The target is an excisionase-family protein with a DNA-binding domain, from Paenibacillaceae; the sequence may cover just one domain. Its site is a largely helical surface with adjoining loops, and the binder is a 125-residue nanobody.

Target sequence: MSLSEKNLLTVKEARSELFDNAISEYKLYEMLRQGELPAVKVGAKYLLRRSSIIEWMAAQEQSALAGK

Starting nanobody: DVQLVESGGGSVQAGGSLRLSCAASGKTLSNYLMGWFRQAPGKEREGVAAGFLGLGRAYYADSVKGRFTVSLDNAENTVYLQMNSLKPEDTALYYCAAWPLFRPSLSLAGSADYWGQGTQVTVSS

The predicted pose of the binder on its target:
Amino acid sequence: MSLSEKNLLTVKEARSELFDNAISEYKLYEMLRQGELPAVKVGAKYLLRRSSIIEWMAAQEQSALAGK
Amino acid sequence: DVQLVESGGGSVQAGGSLRLSCAASGKTLSNYLMGWFRQAPGKEREGVAAGFLGLGRAYYADSVKGRFTVSLDNAENTVYLQMNSLKPEDTALYYCAAWPLFRPSLSLAGSADYWGQGTQVTVSS
Repeated sequence: MSLSEKNLLTVKEARSELFDNAISEYKLYEMLRQGELPAVKVGAKYLLRRSSIIEWMAAQEQSALAGK
Repeated sequence: DVQLVESGGGSVQAGGSLRLSCAASGKTLSNYLMGWFRQAPGKEREGVAAGFLGLGRAYYADSVKGRFTVSLDNAENTVYLQMNSLKPEDTALYYCAAWPLFRPSLSLAGSADYWGQGTQVTVSS
């Protein structure tokens, strides 16, 4: 299994693999707590689905492109 | 915060090319959702291209796909819009725009937080 195909990511993994460390872990947790990013909560942990985050990014880009 | 300044506009004949620049001061653009917009007289402003450019992502309006390319130069903190095969219908005032990635609220359906002053592109037949 290649690391690039891991579907469920921790906050630390998502920060490095999907956001290129552009935002802090603190900010990612804040976005997750406020429901701004798609995630699955398992116990006290957040797990971010790679495919869902990529879709979220695409939705933001398409919304921006369609904006006024 | 961030200030955006467009340049590179001008007049060109149909079929020609221009490259627009959007230079930023303040914050690093790689941390922003970036967009290019245009507005022709009497028309609503429309999106041309947008993307998380620091992550290598870009999306284009159908009317410009294959002709326009957006890019980011991190060293110069500048976004470019390369416009090839220009048509008279591309005549417009072109703006670059930015949404901070790190805001708690994601009102991306609304207007971007930061806008440049615009640069005019005129394509003659």

Every structure and outcome here is computed, and nothing has been measured. Numbering runs sequentially along each chain, not by an antibody scheme. Substitutions are always in the binder, and each variant is made from and compared with the working design, the best so far.

## Variant 1

Problem: Label Arg103→Gly/Gly110→Arg, both in CDR3, as a predicted gain, loss or neutral change for binding.

Solution: Gain. Arg103 only grazes target Glu36, whereas glycine forms a backbone hydrogen bond to it, perhaps because the loop bends more freely. Position 110 has no steady contact either way, though it may still contribute. Both substitutions enter the working design.

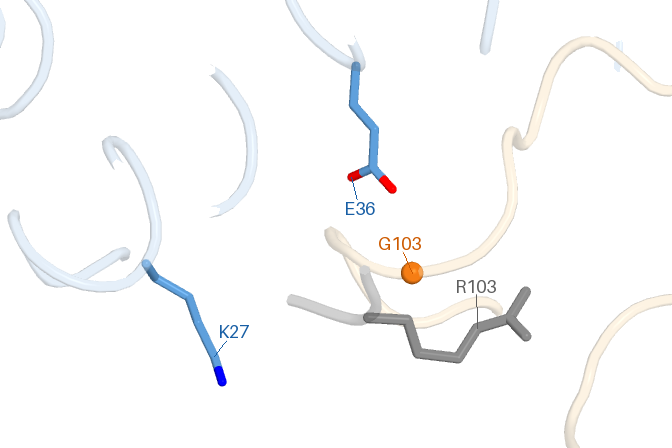
Arg103→Gly with target Lys27 and Glu36, showing the old side chain in gray, the new in orange and target residues in blue. The close-ups each come from a single predicted structure, whose polar contacts are dashed; a bond that most other predictions lack is treated as absent in the text.

## Variant 2

Problem: Is binding predicted to be tighter or looser after Gly51→Arg/Leu101→Glu?

Solution: Much looser, and the variant cannot be placed confidently on the target. Beforehand, CDR3 Leu101 rests on target Ile23, and CDR2 Gly51 brushes target Glu61. A charge against a hydrophobic residue could be responsible, as could crowding at 51. Neither is kept.

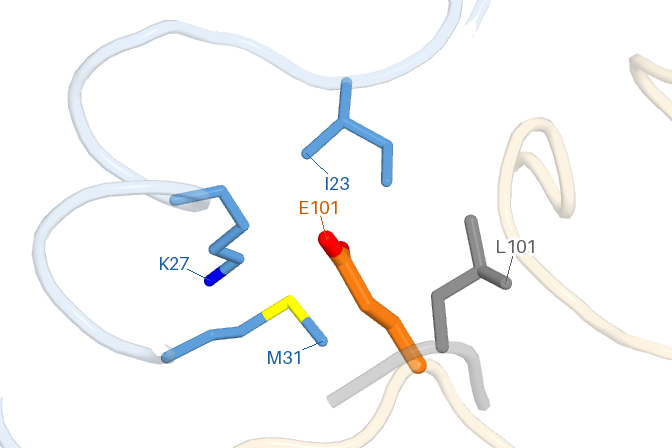
Leu101→Glu, laid onto the earlier pose, with target Ile23, Lys27 and Met31.

## Variant 3

Problem: Might Phe52→Ile/Ala109→Leu be expected to bind more poorly?

Solution: Yes, poorer binding is expected. CDR2 Phe52 spans target Trp56, Met57, Gln60 and Glu61. Isoleucine keeps the backbone hydrogen bond to Glu61 but loses Trp56 and Gln60, suggesting that a broad ring fits better. CDR3 position 109 stays marginal, and Gly103 loses its hydrogen bond. The pair is dropped.

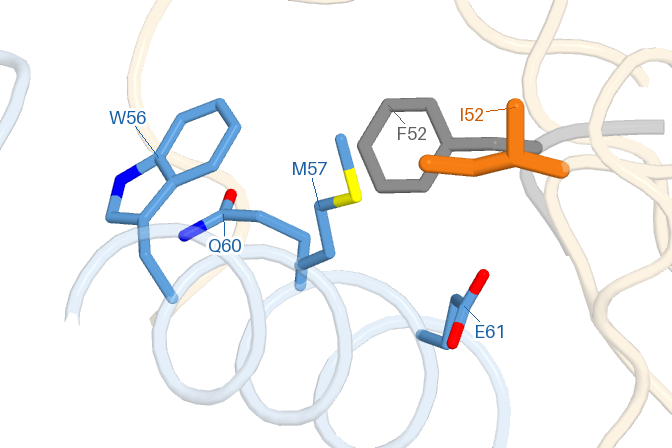
Phe52→Ile with target Trp56, Met57, Gln60 and Glu61.

## Variant 4

Problem: Is Leu55→Phe/Pro104→Leu a predicted gain, loss or neutral change?

Solution: Gain. In CDR2, Phe55 retains leucine's contacts with target Phe19 and Met57 and adds Ala22. In CDR3, Pro104 skims target Glu36, while leucine lies against Gln60. Binder Leu101 also reaches target Met31 and Trp56. Fuller hydrophobic packing is a plausible cause, and both substitutions carry forward.

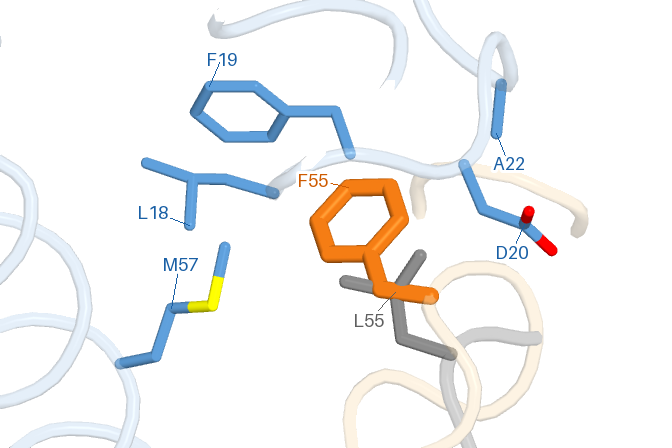
Leu55→Phe with target Leu18, Phe19, Asp20, Ala22 and Met57.

## Variant 5

Problem: Tighter or looser predicted binding after Phe102→Lys/Ser107→Tyr in CDR3?

Solution: Neither, really. Position 102 is peripheral here with either side chain, and Tyr107 gives up serine's backbone hydrogen bond to target Gln60. A new salt bridge from framework Glu44 to target Lys68 may compensate. The working design stands.

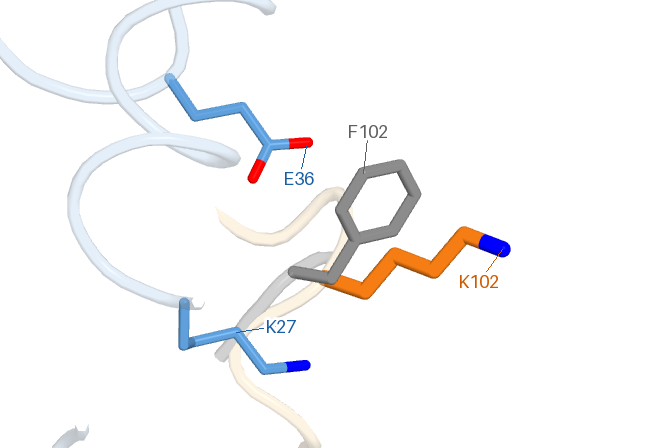
Phe102→Lys with target Lys27 and Glu36.

## Variant 6

Problem: Should we expect poorer binding from Gly54→Ala?

Solution: No; it should be similar. Both residues at this CDR2 position only skirt target Phe19, Asp20 and Ala22, so an extra methyl group probably has little to grip. Glycine stays.

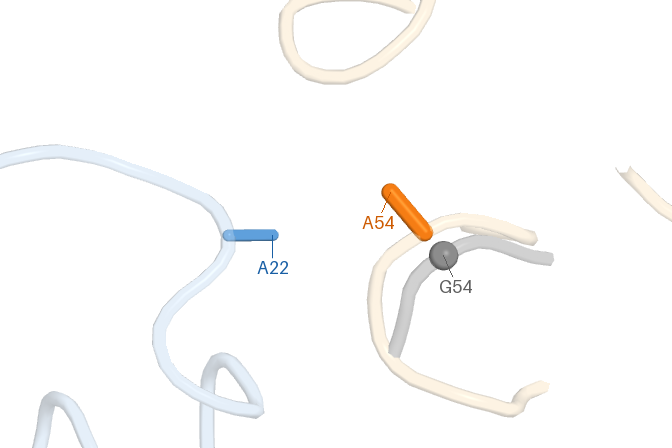
Gly54→Ala with target Ala22.

## Variant 7

Problem: Label the predicted effect of Ala109→Ser: gain, loss or neutral?

Solution: Neutral. Ala109 now makes backbone hydrogen bonds to target Gln60 and Ser63 and touches Ala64, while serine merely brushes Ser63. That these losses cost so little suggests this stretch of CDR3 is not decisive. Alanine stays.

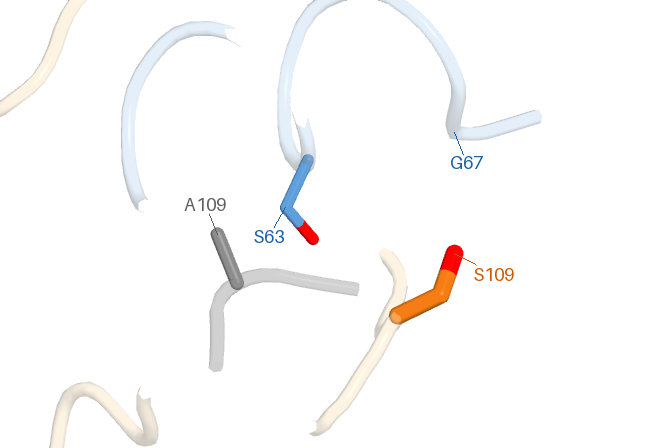
Ala109→Ser with target Ser63 and Gly67, the old binder laid onto the new pose.

## Variant 8

Problem: Does Phe52→Tyr/Tyr59→Asn in CDR2 tighten or loosen predicted binding?

Solution: It loosens it. Asn59 adds a hydrogen bond to target Glu61, which Tyr59 simply leans on. But Tyr52 loses target Trp56, as isoleucine did. Phenylalanine may fit best there, although neither trial isolates that position. Both are discarded.

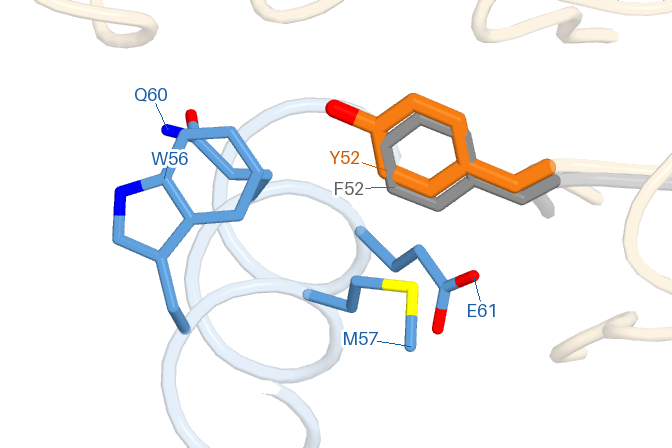
Phe52→Tyr with target Trp56, Met57, Gln60 and Glu61.

## Variant 9

Problem: Might Leu33→Tyr/Phe55→Ile be expected to bind more poorly?

Solution: Yes, far more poorly, with no reliable binding arrangement found. CDR1 Leu33 normally sits against target Gln60, Glu61 and Ala64, where tyrosine may be too large. Alternatively, branched isoleucine may fit badly against target Phe19 and Met57. The working design is unchanged.

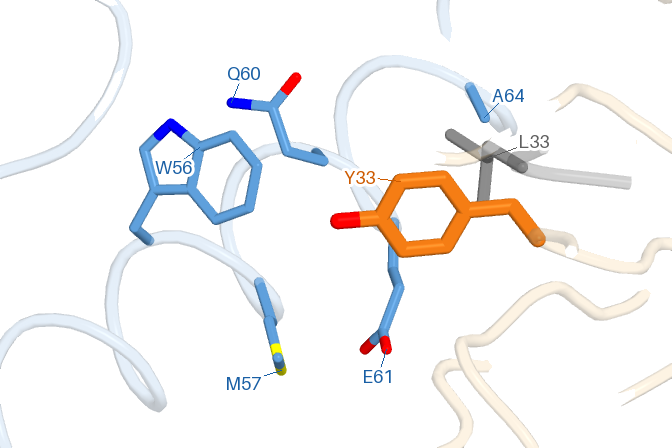
Leu33→Tyr with target Trp56, Met57, Gln60, Glu61 and Ala64.

## Variant 10

Problem: Gain, loss or neutral: what is predicted for Tyr59→Leu/Leu106→Arg?

Solution: Gain. Where Tyr59 meets only target Glu61, leucine also reaches Gln62 and Leu65, apparently nestling better along the helix. CDR3 position 106 goes from grazing target Glu36 to resting on Pro38, and the Glu44 salt bridge to target Lys68 appears. Both substitutions are kept.

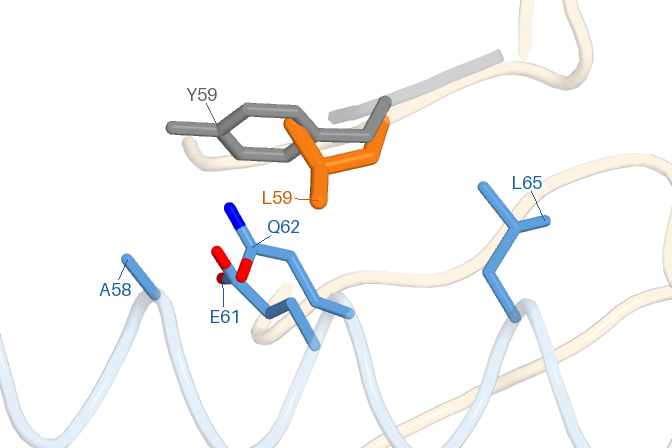
Tyr59→Leu with target Ala58, Glu61, Gln62 and Leu65.

## Variant 11

Problem: Is modelled binding tighter or looser after Arg57→Met/Arg106→Ile?

Solution: Much looser. Methionine at CDR2 position 57 still lies against target Met57 and Glu61, but cannot form arginine's salt bridge with Glu61. Ile106 loses target Pro38, and Phe52 loses target Trp56. The missing charge pair is a likely contributor. Both arginines stay.

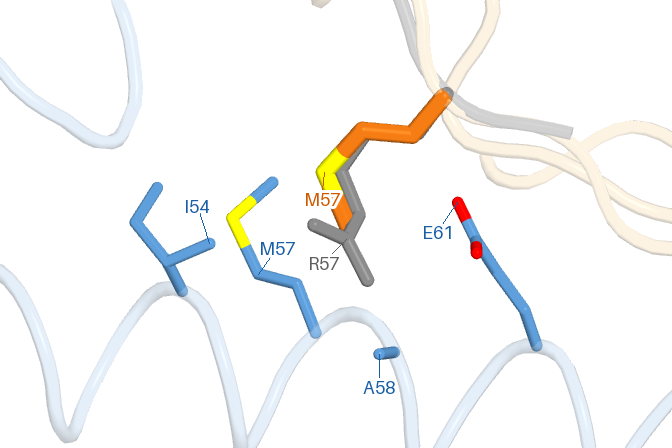
Arg57→Met with target Ile54, Met57, Ala58 and Glu61, the old binder laid onto the new pose.

## Variant 12

Problem: Would you expect Arg57→Gly/Leu108→Val to weaken binding?

Solution: Yes, much weaker binding is expected. Glycine forfeits both the salt bridge to target Glu61 and the packing against target Met57. CDR3 Val108 keeps leucine's contact with target Ser63 and adds Gln60, so suspicion falls mainly on position 57. Neither is retained.

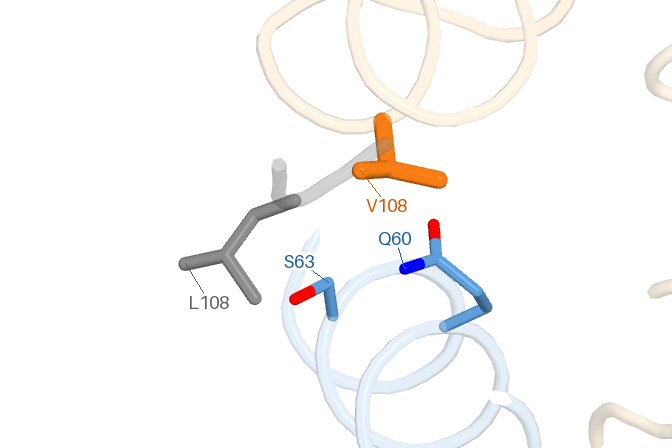
Leu108→Val with target Gln60 and Ser63, the old binder laid onto the new pose.

## Variant 13

Problem: Label Asn31→Asp as a predicted gain, loss or neutral change.

Solution: Gain. CDR1 Asn31 hardly meets target Ala22 and Lys27, whereas aspartate settles against Lys27 in a salt bridge. Some CDR3 contacts also shift, but the two side chains are nearly the same size, so charge is the likely reason. Asp31 joins the working design.

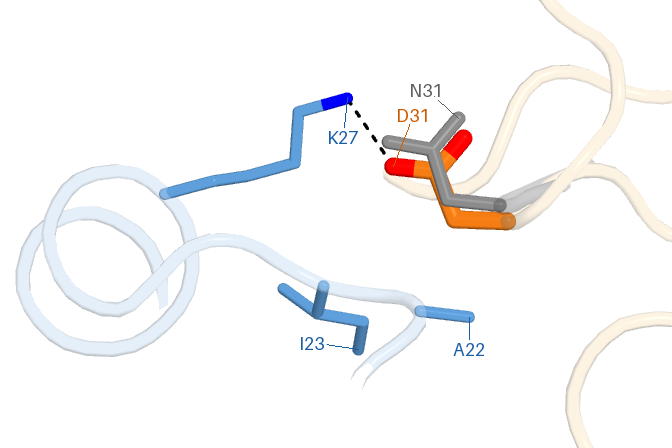
Asn31→Asp with target Ala22, Ile23 and Lys27.

## Variant 14

Problem: Tighter or looser predicted binding after Leu104→Gln/Ser105→Gln in CDR3?

Solution: Looser. Leu104 covers target Trp56 and Gln60, and Ser105 hydrogen-bonds to target Glu36. The glutamines lose these contacts, although the backbone of 104 now bonds to Glu36. Lost hydrophobic cover or extra bulk at 105 could explain it. The pair is dropped.

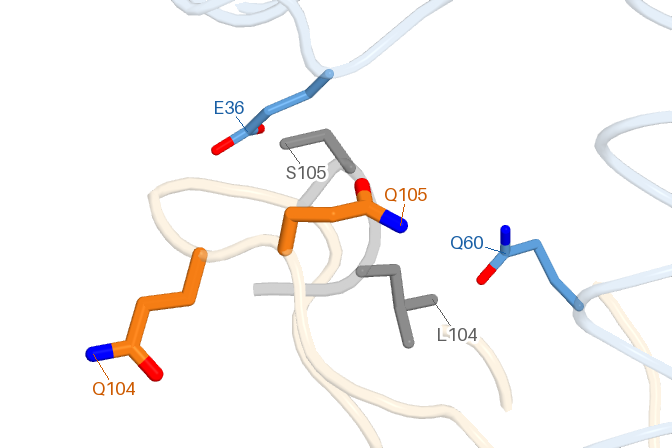
Leu104→Gln/Ser105→Gln with target Glu36 and Gln60, the old binder laid onto the new pose.

## Variant 15

Problem: Might Arg57→Gly/Ser105→Thr be expected to bind more poorly?

Solution: Yes, poorer binding is expected. The salt bridge to target Glu61 disappears again, and threonine loses serine's hydrogen bond to target Glu36. The contacts do not clearly explain why this loss is milder than the earlier one with Gly57. The working design stands.

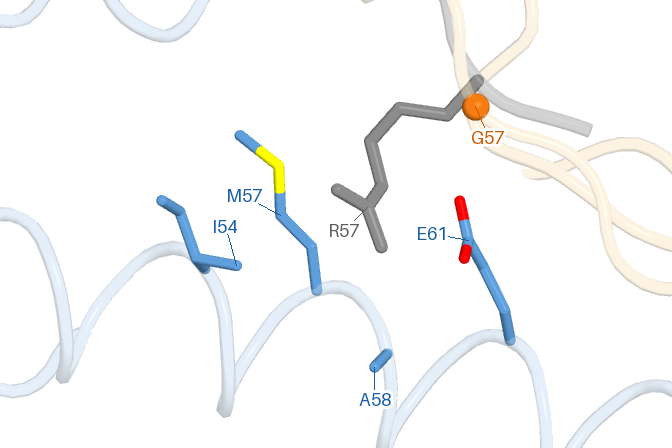
Arg57→Gly with target Ile54, Met57, Ala58 and Glu61.

## Variant 16

Problem: Is Leu101→Met/Leu108→Arg in CDR3 a predicted gain, loss or neutral change?

Solution: Gain. Met101 keeps leucine's contacts with target Ile23, Met31 and Trp56 and extends to Phe19. Arg108 abandons leucine's contacts with target Ala59, Gln60 and Ser63. A longer, flexible side chain filling the hydrophobic patch may outweigh that loss, though its effect is not isolated. Both carry forward.

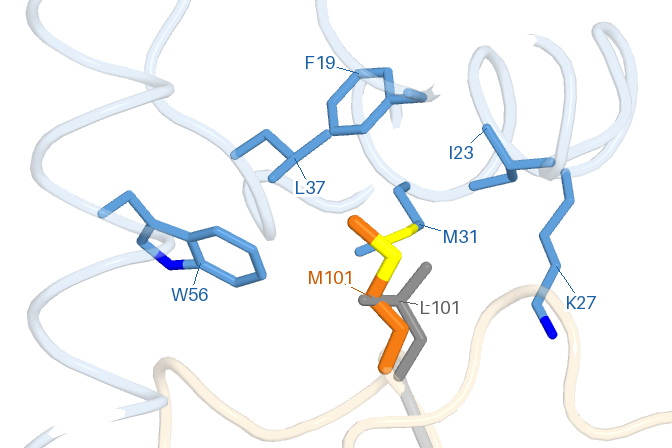
Leu101→Met with target Phe19, Ile23, Lys27, Met31, Leu37 and Trp56.

## Variant 17

Problem: Is binding computed to be tighter or looser after Asp31→Asn/Trp99→Thr?

Solution: Looser. Asn31 loses the salt bridge to target Lys27, undoing the earlier improvement. CDR3 Thr99 also loses tryptophan's contact with target Ala64, which may add to the cost. Neither is kept.

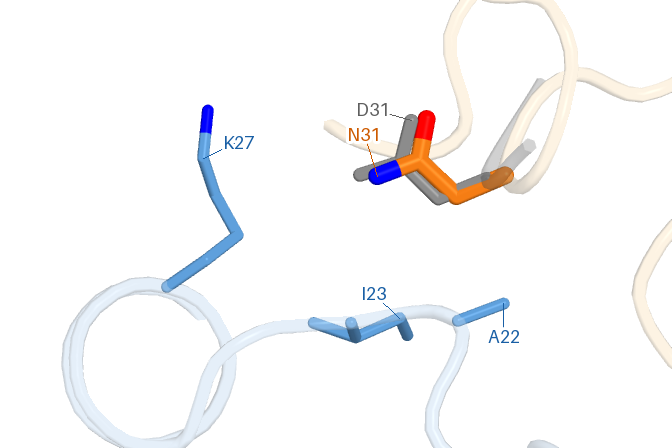
Asp31→Asn with target Ala22, Ile23 and Lys27.

## What the target wants

The best design is variant 16, which also carries the substitutions from variants 1, 4, 10 and 13. It is predicted to bind far better than the start, with a confidently modelled interface.

Final sequence: DVQLVESGGGSVQAGGSLRLSCAASGKTLSDYLMGWFRQAPGKEREGVAAGFLGFGRALYADSVKGRFTVSLDNAENTVYLQMNSLKPEDTALYYCAAWPMFGLSRSRARSADYWGQGTQVTVSS

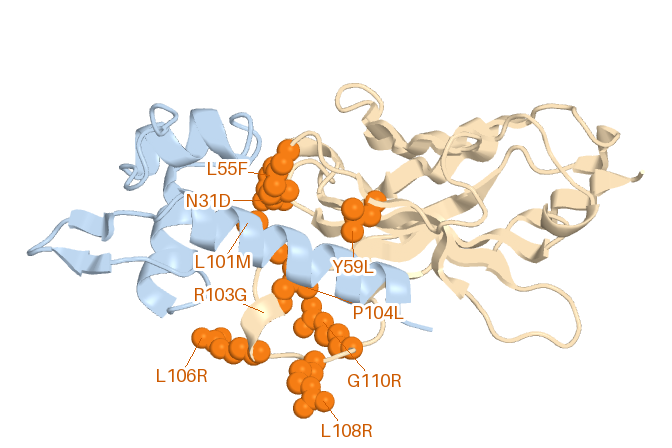
The final complex, with the target pale blue, the binder pale orange and side chains that differ from the start as orange spheres.

The predictions favor a hydrophobic center: binder Phe52, Phe55, Met101 and Leu104 together cover target Phe19, Ile23, Met31, Trp56 and Met57. Leucines at binder positions 33 and 59 suit the helix around target Glu61.

Around that center, they favor complementary charges, with binder Asp31 facing target Lys27 and binder Arg57 facing target Glu61. Small residues at binder 103 and 105 appear to suit hydrogen bonding to target Glu36, which also forms a salt bridge with binder Arg106 in the final model. Binder positions 54 and 109 tolerate the small changes tried.

The predictions argue against replacing Arg57 or Phe52, putting charge at 101 or a polar side chain at 104, and enlarging 33, 51 or 105. These cautions all come from paired substitutions, so the blame on any one position remains an inference.